Interviewer: A glycine, with no side chain at all, sits in a helix amid the many charged residues of this site on the DUF1090 domain-containing protein from Enterobacterales.

The target sequence is: MKKVLISLSVLVTSLTVMSAQAANDTTGCEAKKQEIQQELSMAREQGNKARIAGLEKALRENSEHCTDSGLLKARQEKVAEKQQKVQEREQSLREAQADGRHEKIEKQQRKLDDARDELNRAKAMLAK

The starting minibinder is: MNEELEGKVVYFEVKNAAEGLSALSDEEIDRLAAIAERIIREGGDPELSDEDEELLSKAKRLMLAAGALDTDPETILVAVELLREVRRSQ

This is the structural model for those sequences.
């Protein structure tokens, strides 16, 4: 009972935070503001002065300068940068394959995998 | 975009990267910063030792697992600086 109640409370709390309709009506600058505010609350509980200062600056910059169109543009530019990196890594892998050195091929494959992971995360930010 | 940040990555943008890198020792963080500085100075794809490649790859995975948006060398440097500040204040 105690273990189940604790688990249910955590799950319900997590689900209500995730299902508080913030995902549907809270995207872009407002979602970023809410995330900054949540992180700021945690930093204050920890007493982490540097983190508090950085988050207060982020909150001010968001309030004063963030627009949804500007945020979307910045995120699209990041996606384009990561797409370019993937293309560069694909070319490097092709060159390593043509060279035929197994260690170079493995190294370039690892770099390509990493760049693809970064691209996928940047794309996921477009919806947030 | 960068005007909002004035060429600095805002703390919020690197918080997840710094949390990911918090698994690294002070010595590893110093080496990682040197690697990132070298990548910036020399451009795109300098030849790194196998040890440096392993550390960089490990760091990038830690950053991404913690939710970092990117693992650019500039982001690495700001995240290292933030982590150093946190460690000094502890």
């Amino acid at each position: 009972m105690k273990k189940v109640l604790i688990s249910l409370s955590v799950l319900v709390t997590s689900l209500t935070v995730m299902s508080a309709q913030a995902a549907n009506d809270t995207t872009g600058c407002e979602a970023k503001k809410q995330e900054i505010q949540q992180e700021l609350s945690m930093a204050r509980e920890q007493g982490n002065k540097a983190r508090i200062a950085g988050l207060e600056k982020a909150l001010r910059e968001n309030s004063e300068h963030c627009t949804d169109s500007g945020l979307l543009k910045a995120r699209q530019e990041k996606v384009a940068e990561k797409q370019q990196k993937v293309q560069e890594r694909e070319q490097s892998l092709r060159e390593a394959q043509a060279d035929g050195r197994h260690e170079k091929i493995e190294k370039q494959q690892r770099k390509l995998d990493d760049a693809r992971d970064e691209l996928n995360r940047a794309k996921a930010m477009l919806a947030k | 975009m960068n005007e909002e940040l004035e060429g600095k990555v805002v703390y919020f943008e690197v918080k997840n990267a710094a949390e990911g890198l918090s698994a690294l020792s002070d010595e590893e963080i110093d080496r990682l910063a040197a690697i990132a500085e070298r990548i910036i100075r020399e451009g795109g794809d300098p030849e790194l030792s196998d040890e440096d490649e392993e550390l960089l790859s490990k760091a990038k995975r830690l950053m991404l697992a913690a939710g970092a948006l990117d693992t650019d060398p500039e982001t690495i440097l700001v995240a290292v600086e933030l982590l150093r500040e946190v460690r000094r204040s502890q």

How do the two meet?

Designer: All structures and shifts in binding here come from computation, not experiment. The binder's second helix lies against that glycine, target Gly54, while its fourth helix and nearby loops face a stretch rich in lysine and arginine.

Interviewer: Binder loop residue Thr71 hydrogen-bonds to target Glu118. What does Thr71 to Asp do?

Designer: Computed binding goes down, and the mutant has no reliable placement on the target. Aspartate probably puts an unwelcome negative charge beside the glutamate.

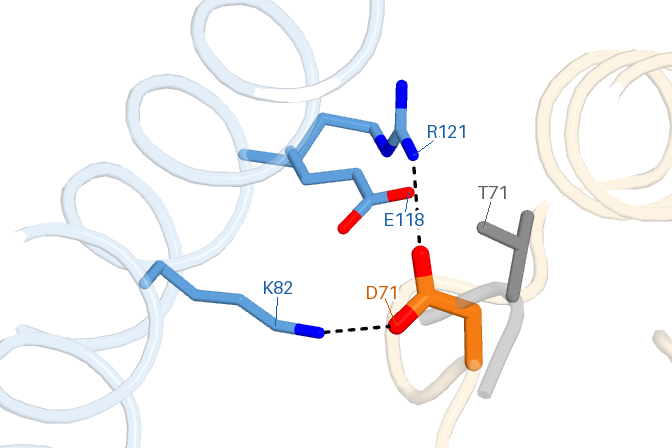
Thr71 to Asp, with the old side chain gray, the new one orange, and target Lys82, Glu118 and Arg121 blue. The close-ups each come from a single predicted structure, whose polar contacts are dashed; a bond that most other predictions lack is treated as absent in the text.

Interviewer: In the binder's fourth helix, Glu53 forms salt bridges with target Lys107 and Lys111. What about Glu53 to Ala?

Designer: That is expected to be a weaker binder. Its position is uncertain, but alanine cannot pair with either lysine, which may explain the loss.

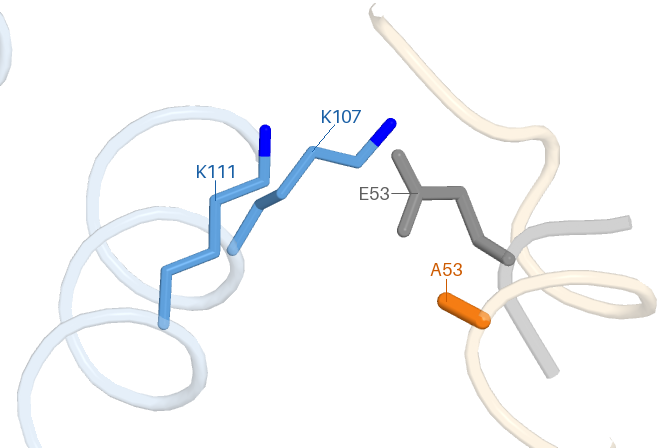
Glu53 to Ala, with target Lys107 and Lys111.

Interviewer: And Asp45 to His, in a binder loop that pairs with target Arg89 and Lys111?

Designer: Predicted binding is reduced. No dependable structure emerges, though a bulkier ring may fit poorly between those basic side chains.

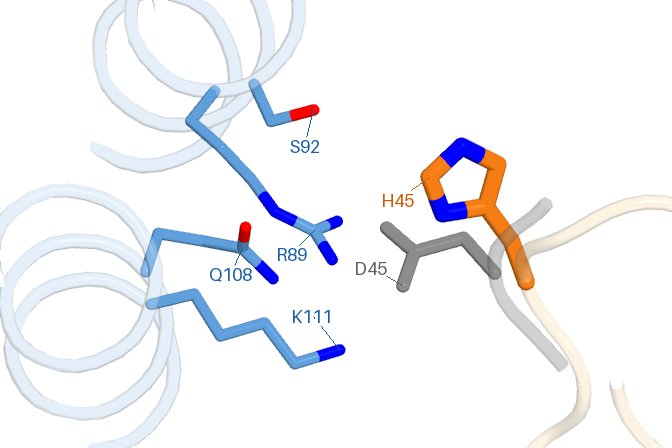
Asp45 to His, laid onto the earlier pose, with target Arg89 and Lys111.

Interviewer: Binder loop residue Asp72 bridges to target Lys78 and Lys82, but also lies near Glu81 and Glu118. How does Asp72 to Val fare?

Designer: It is computed to be unfavorable, with no clear docking arrangement. The attraction to the lysines presumably outweighs any repulsion from the glutamates.

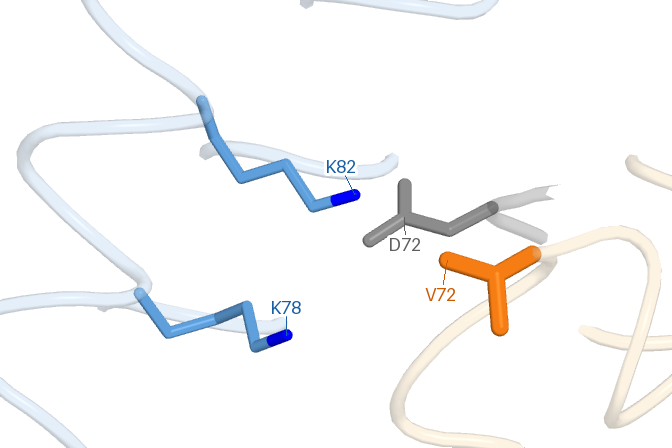
Asp72 to Val, with target Lys78 and Lys82.

Interviewer: Gly67, in a binder loop, has no lasting target contact. What happens with Gly67 to Tyr?

Designer: Predicted binding is about the same. The ring only grazes target Arg121, while the binder shifts and its Glu19 loses a salt bridge to target Arg51. The start remains the running best.

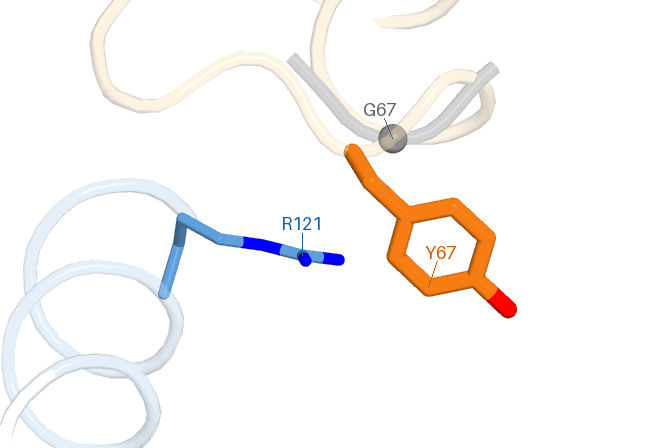
Gly67 to Tyr, with target Arg121.

Interviewer: Suppose Asp45 to Glu comes with Asp70 to Glu. Asp45 has its bridges to target Arg89 and Lys111, while loop residue Asp70 just brushes target Lys78.

Designer: Computed binding drops, and the complex is too uncertain to read. Both substitutions keep their charge, so length may matter, but neither can be blamed alone.

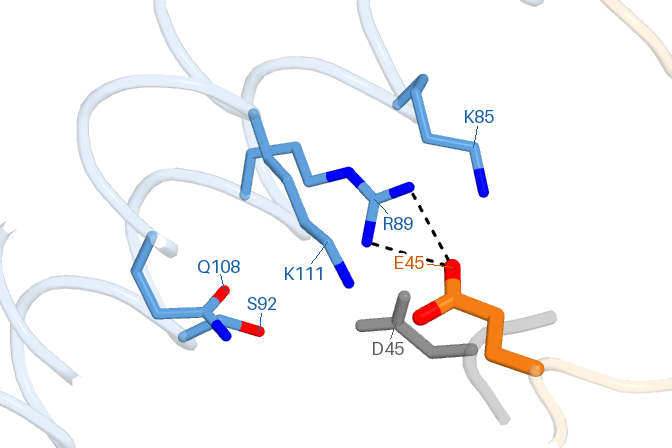
Asp45 to Glu, with target Lys85, Arg89 and Lys111.

Interviewer: What of Ala68 to Ser, where the binder's loop lightly touches target Arg121?

Designer: Predicted binding is essentially unchanged, and the substitution is not kept. Serine finds no steady partner, and a shift again separates binder Glu19 from target Arg51.

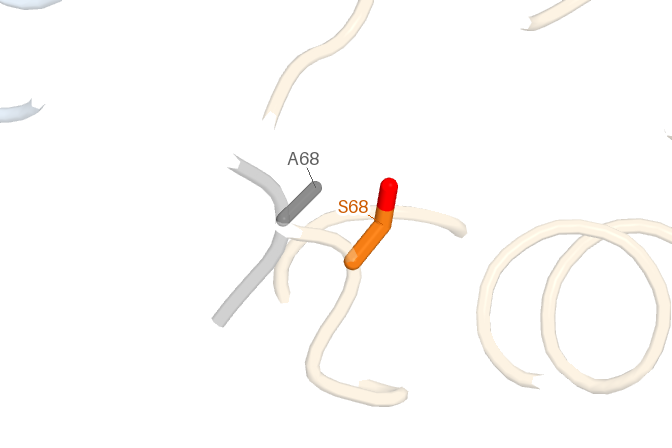
Ala68 to Ser, with no target residue close enough to draw.

Interviewer: Next along that loop, Leu69 rests against target Met125. What does Leu69 to Phe give?

Designer: This mutant is expected to be a far stronger binder and becomes the running best. Phenylalanine still meets Met125, plausibly offering its flexible, nonpolar side chain a broader surface.

The binder also moves: its Ser57 hydrogen-bonds to target Asp114, and its Lys60 and Leu64 settle against target Glu118 and Asp117, respectively. Salt bridges from Glu19 to target Arg51 and from Glu53 to target Lys107 are lost.

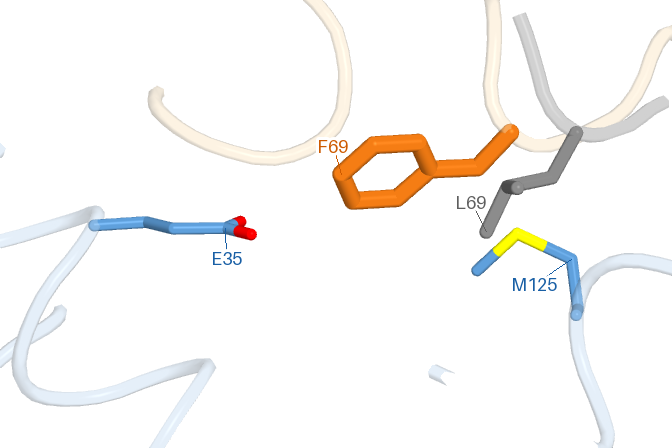
Leu69 to Phe, with target Glu35 and Met125.

Interviewer: With Phe69 carried forward, what about Ser57 to Arg, at that fourth-helix hydrogen bond to target Asp114?

Designer: Computed binding goes down. Arginine forms a salt bridge with Asp114 but approaches the target's positive Arg110, and binder Arg61 loses its own bridge to Asp114 as the pose shifts. It seems to trade one pairing for another while adding repulsion.

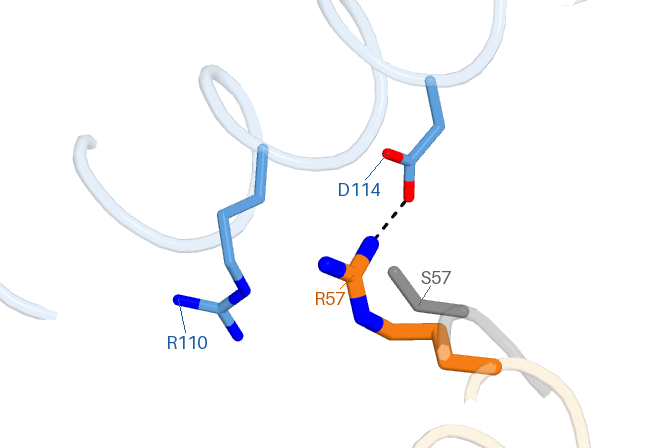
Ser57 to Arg, with target Arg110 and Asp114.

Interviewer: Tyr11, in the binder's second helix, lies against target Arg51 and Gly54, and Gly67 now skims target Arg121. How does Tyr11 to Thr plus Gly67 to Tyr do?

Designer: Predicted binding is greatly reduced, with no trustworthy pose. Losing the ring over Gly54 is the likelier cause, since Tyr67 makes little difference in the starting design, though that is a different background.

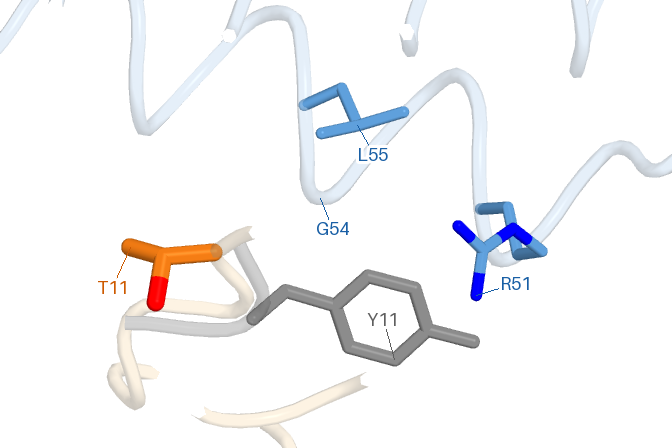
Tyr11 to Thr, laid onto the earlier pose, with target Arg51, Gly54 and Leu55.

Interviewer: In the fourth helix, Leu64 contacts target Asp117 and Arg121, with a backbone hydrogen bond to the latter. What about Leu64 to Val?

Designer: The substitution is computed to be unfavorable. Valine still touches Arg121, but the binder shifts, and its Ser57, Lys60 and Arg61 lose contacts with target Asp114 and Glu118. In this arrangement, leucine's reach may help seat the helix.

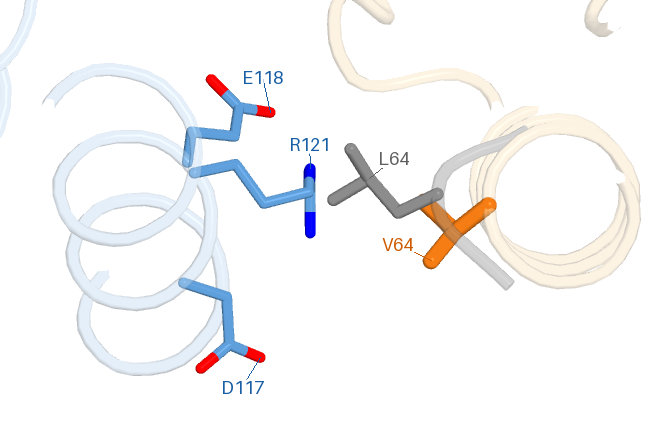
Leu64 to Val, with target Asp117, Glu118 and Arg121.

Interviewer: Take Val10 to Met with Tyr11 to Arg. Loop residue Val10 hardly reaches target Ala58, while Tyr11 covers target Arg51 and Gly54.

Designer: Computed binding falls sharply. In a shifted pose, methionine meets target Glu61, but arginine finds no stable contact. This again suggests the tyrosine matters, without isolating it.

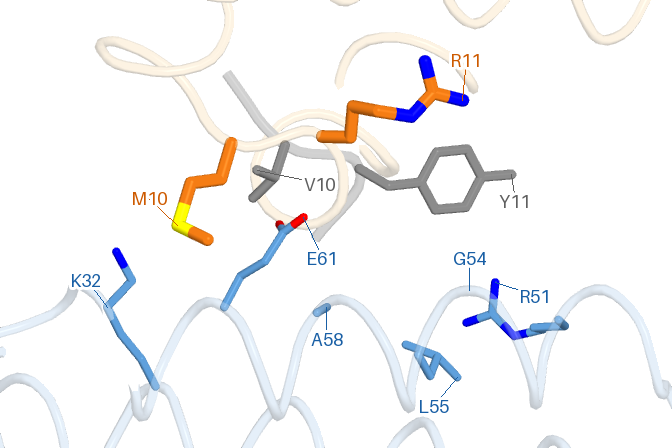
Val10 to Met and Tyr11 to Arg, with target Arg51, Gly54, Ala58 and Glu61.

Interviewer: What about Val10 to Asp, at that same marginal contact, together with Lys15 to Val? Lys15, in the second helix, forms a salt bridge with target Glu39.

Designer: Predicted binding is improved, making this the running best. Asp10 pairs with target Lys32, and Val15 nestles against target Gly54 and Leu55. The binder repositions, so its Tyr11 reaches target Lys57 and Ala58 and its Asn16 hydrogen-bonds to target Arg51, although fourth-helix contacts with target Asp114 and Glu118 are lost. Both the charge pairing and the nonpolar fit could contribute.

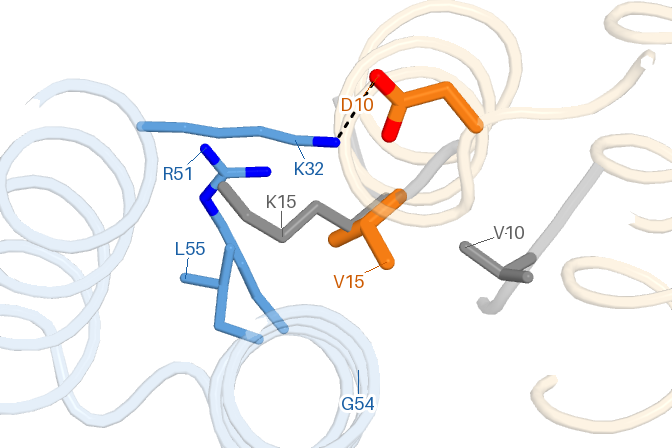
Lys15 to Val and Val10 to Asp, the old binder laid onto the new pose, with target Lys32, Gly54 and Leu55.

Interviewer: From there, consider Val15 to Tyr with Glu53 to Asp. Val15 sits on target Gly54 and Leu55, and Glu53 pairs with target Lys111.

Designer: That is expected to be a much weaker binder. Tyr15 adds contact with target Arg51, and Asp53 bridges to both target Lys107 and Lys111, but binder Asn16 and Phe69 lose hydrogen bonds. The ring may crowd the interface, though the contacts do not readily explain so large a drop.

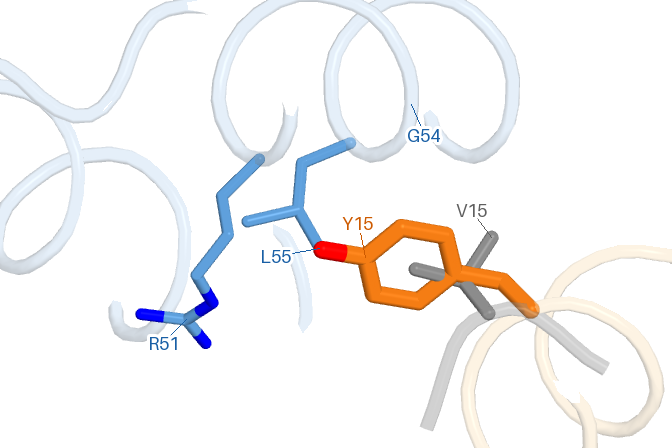
Val15 to Tyr, with target Arg51, Gly54 and Leu55.

Interviewer: In this running best, binder Leu64 leans only on target Arg121. What does Leu64 to Val do here?

Designer: Computed binding goes up, and the mutant becomes the running best. Valine keeps the Arg121 contact, while binder Phe69 gains one with target Ala124. The helix contacts that this substitution costs in the earlier background are already gone, so a shorter side chain may simply let the neighboring loop settle closer.

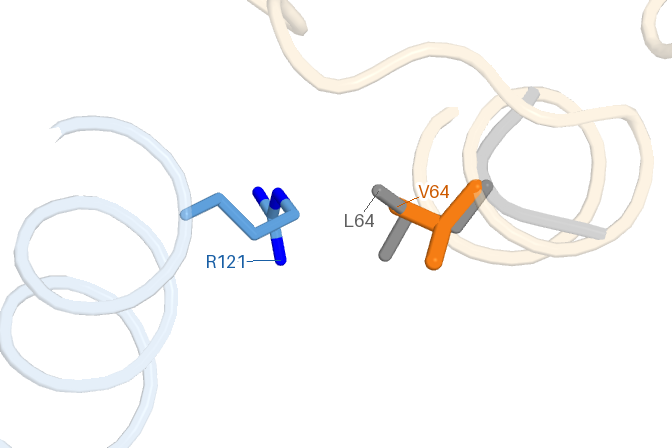
Leu64 to Val, with target Arg121.

Interviewer: Binder Asp45 now pairs only with target Arg89. How about Asp45 to Asn?

Designer: Predicted binding holds about level, so Asp45 stays. Asparagine lies against target Arg89 and Lys111 and hydrogen-bonds to Gln108 and Lys111. Considering the histidine and glutamate mutants too, a compact polar shape may matter more here than charge.

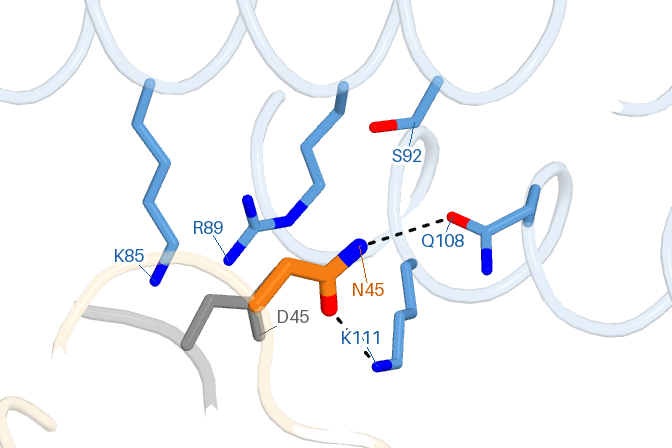
Asp45 to Asn, with target Arg89, Gln108 and Lys111.

Interviewer: What about Val15 to Phe, alone, at the contact with target Gly54 and Leu55?

Designer: Predicted binding is reduced. The ring touches target Gly54, Lys57 and Ala58 but leaves Leu55, while binder Asn16 and Val86 lose target Arg51 and Ala50, respectively. Phenylalanine is probably too large for this spot.

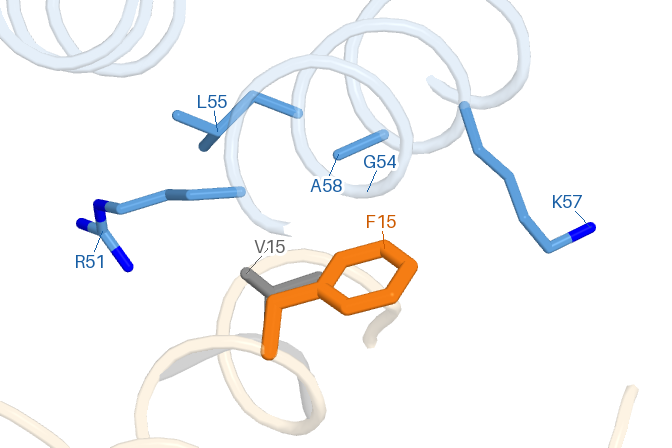
Val15 to Phe, with target Gly54, Leu55, Lys57 and Ala58.

Interviewer: And Asp72 to Trp? The aspartate still bridges to target Lys78 and Lys82, close to Glu81 and Glu118.

Designer: It is computed to be unfavorable. Tryptophan lies along target Lys82 and Lys85, but the aspartate's bridges vanish and binder Phe69 leaves target Ala124. Binder Asp70 picks up Lys78, apparently without making up the loss. As with valine, nonpolar bulk seems a poor replacement for this charge.

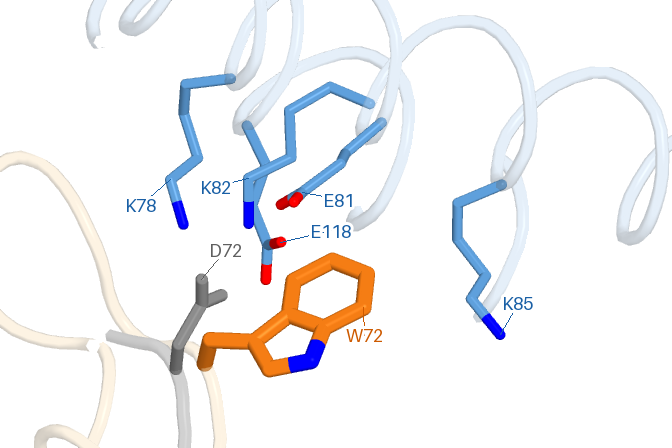
Asp72 to Trp, with target Lys78, Lys82 and Lys85.

Interviewer: How does Val15 to Lys fare, putting the starting residue back where valine meets target Gly54 and Leu55?

Designer: Computed binding goes down steeply. Lysine regains the bridge to target Glu39 and touches Gly54 and Leu55, but it presses against the positive Arg51, which loses its hydrogen bond to binder Asn16. That bond is lost in every mutant that replaces Val15 with something larger, suggesting a small side chain fits best.

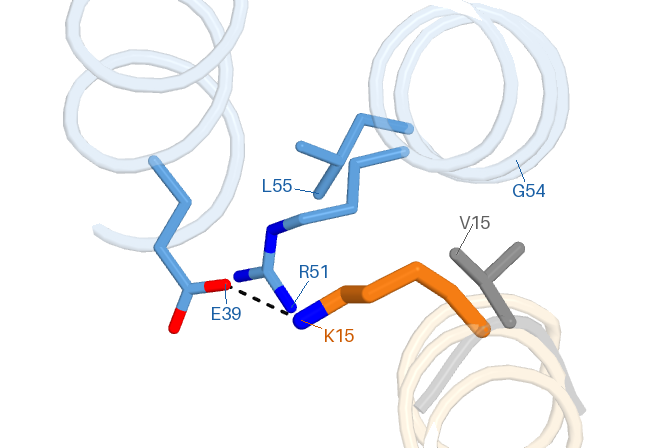
Val15 to Lys, with target Glu39, Arg51, Gly54 and Leu55.

Interviewer: Which design ranks highest overall?

Designer: The one combining Val10 to Asp, Lys15 to Val, Leu64 to Val and Leu69 to Phe. It is expected to be a far stronger binder than the start, and its interface is modelled with confidence.

Its sequence is: MNEELEGKVDYFEVVNAAEGLSALSDEEIDRLAAIAERIIREGGDPELSDEDEELLSKAKRLMVAAGAFDTDPETILVAVELLREVRRSQ

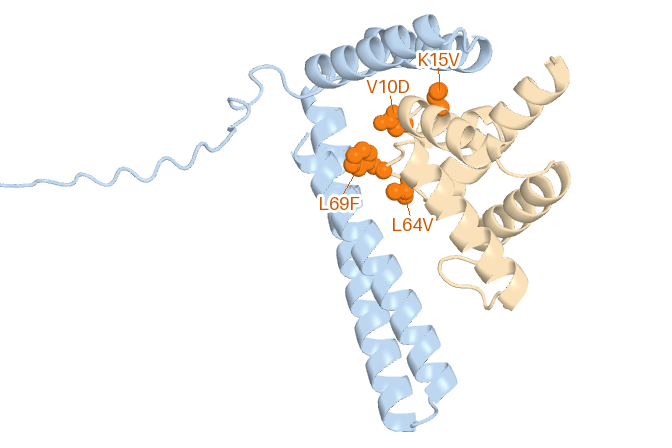
The final complex, with the target pale blue, the binder pale orange and side chains that differ from the start as orange spheres.

Interviewer: So what does this target want from a binder?

Designer: The predictions favor two nonpolar patches. Around target Gly54 and Leu55, the binder places a small Val15 beside the rings of Tyr11 and Phe12. Around target Arg121, Ala124 and Met125, it places Phe69, supported by valine or leucine at position 64, depending on the pose.

They also favor acidic binder residues at 53 and 72, and possibly 10, facing target lysines, with a compact polar residue at 45. They argue against bulk or positive charge at 15, arginine at 57, aspartate at 71 and, on the evidence of paired substitutions, giving up the ring at 11.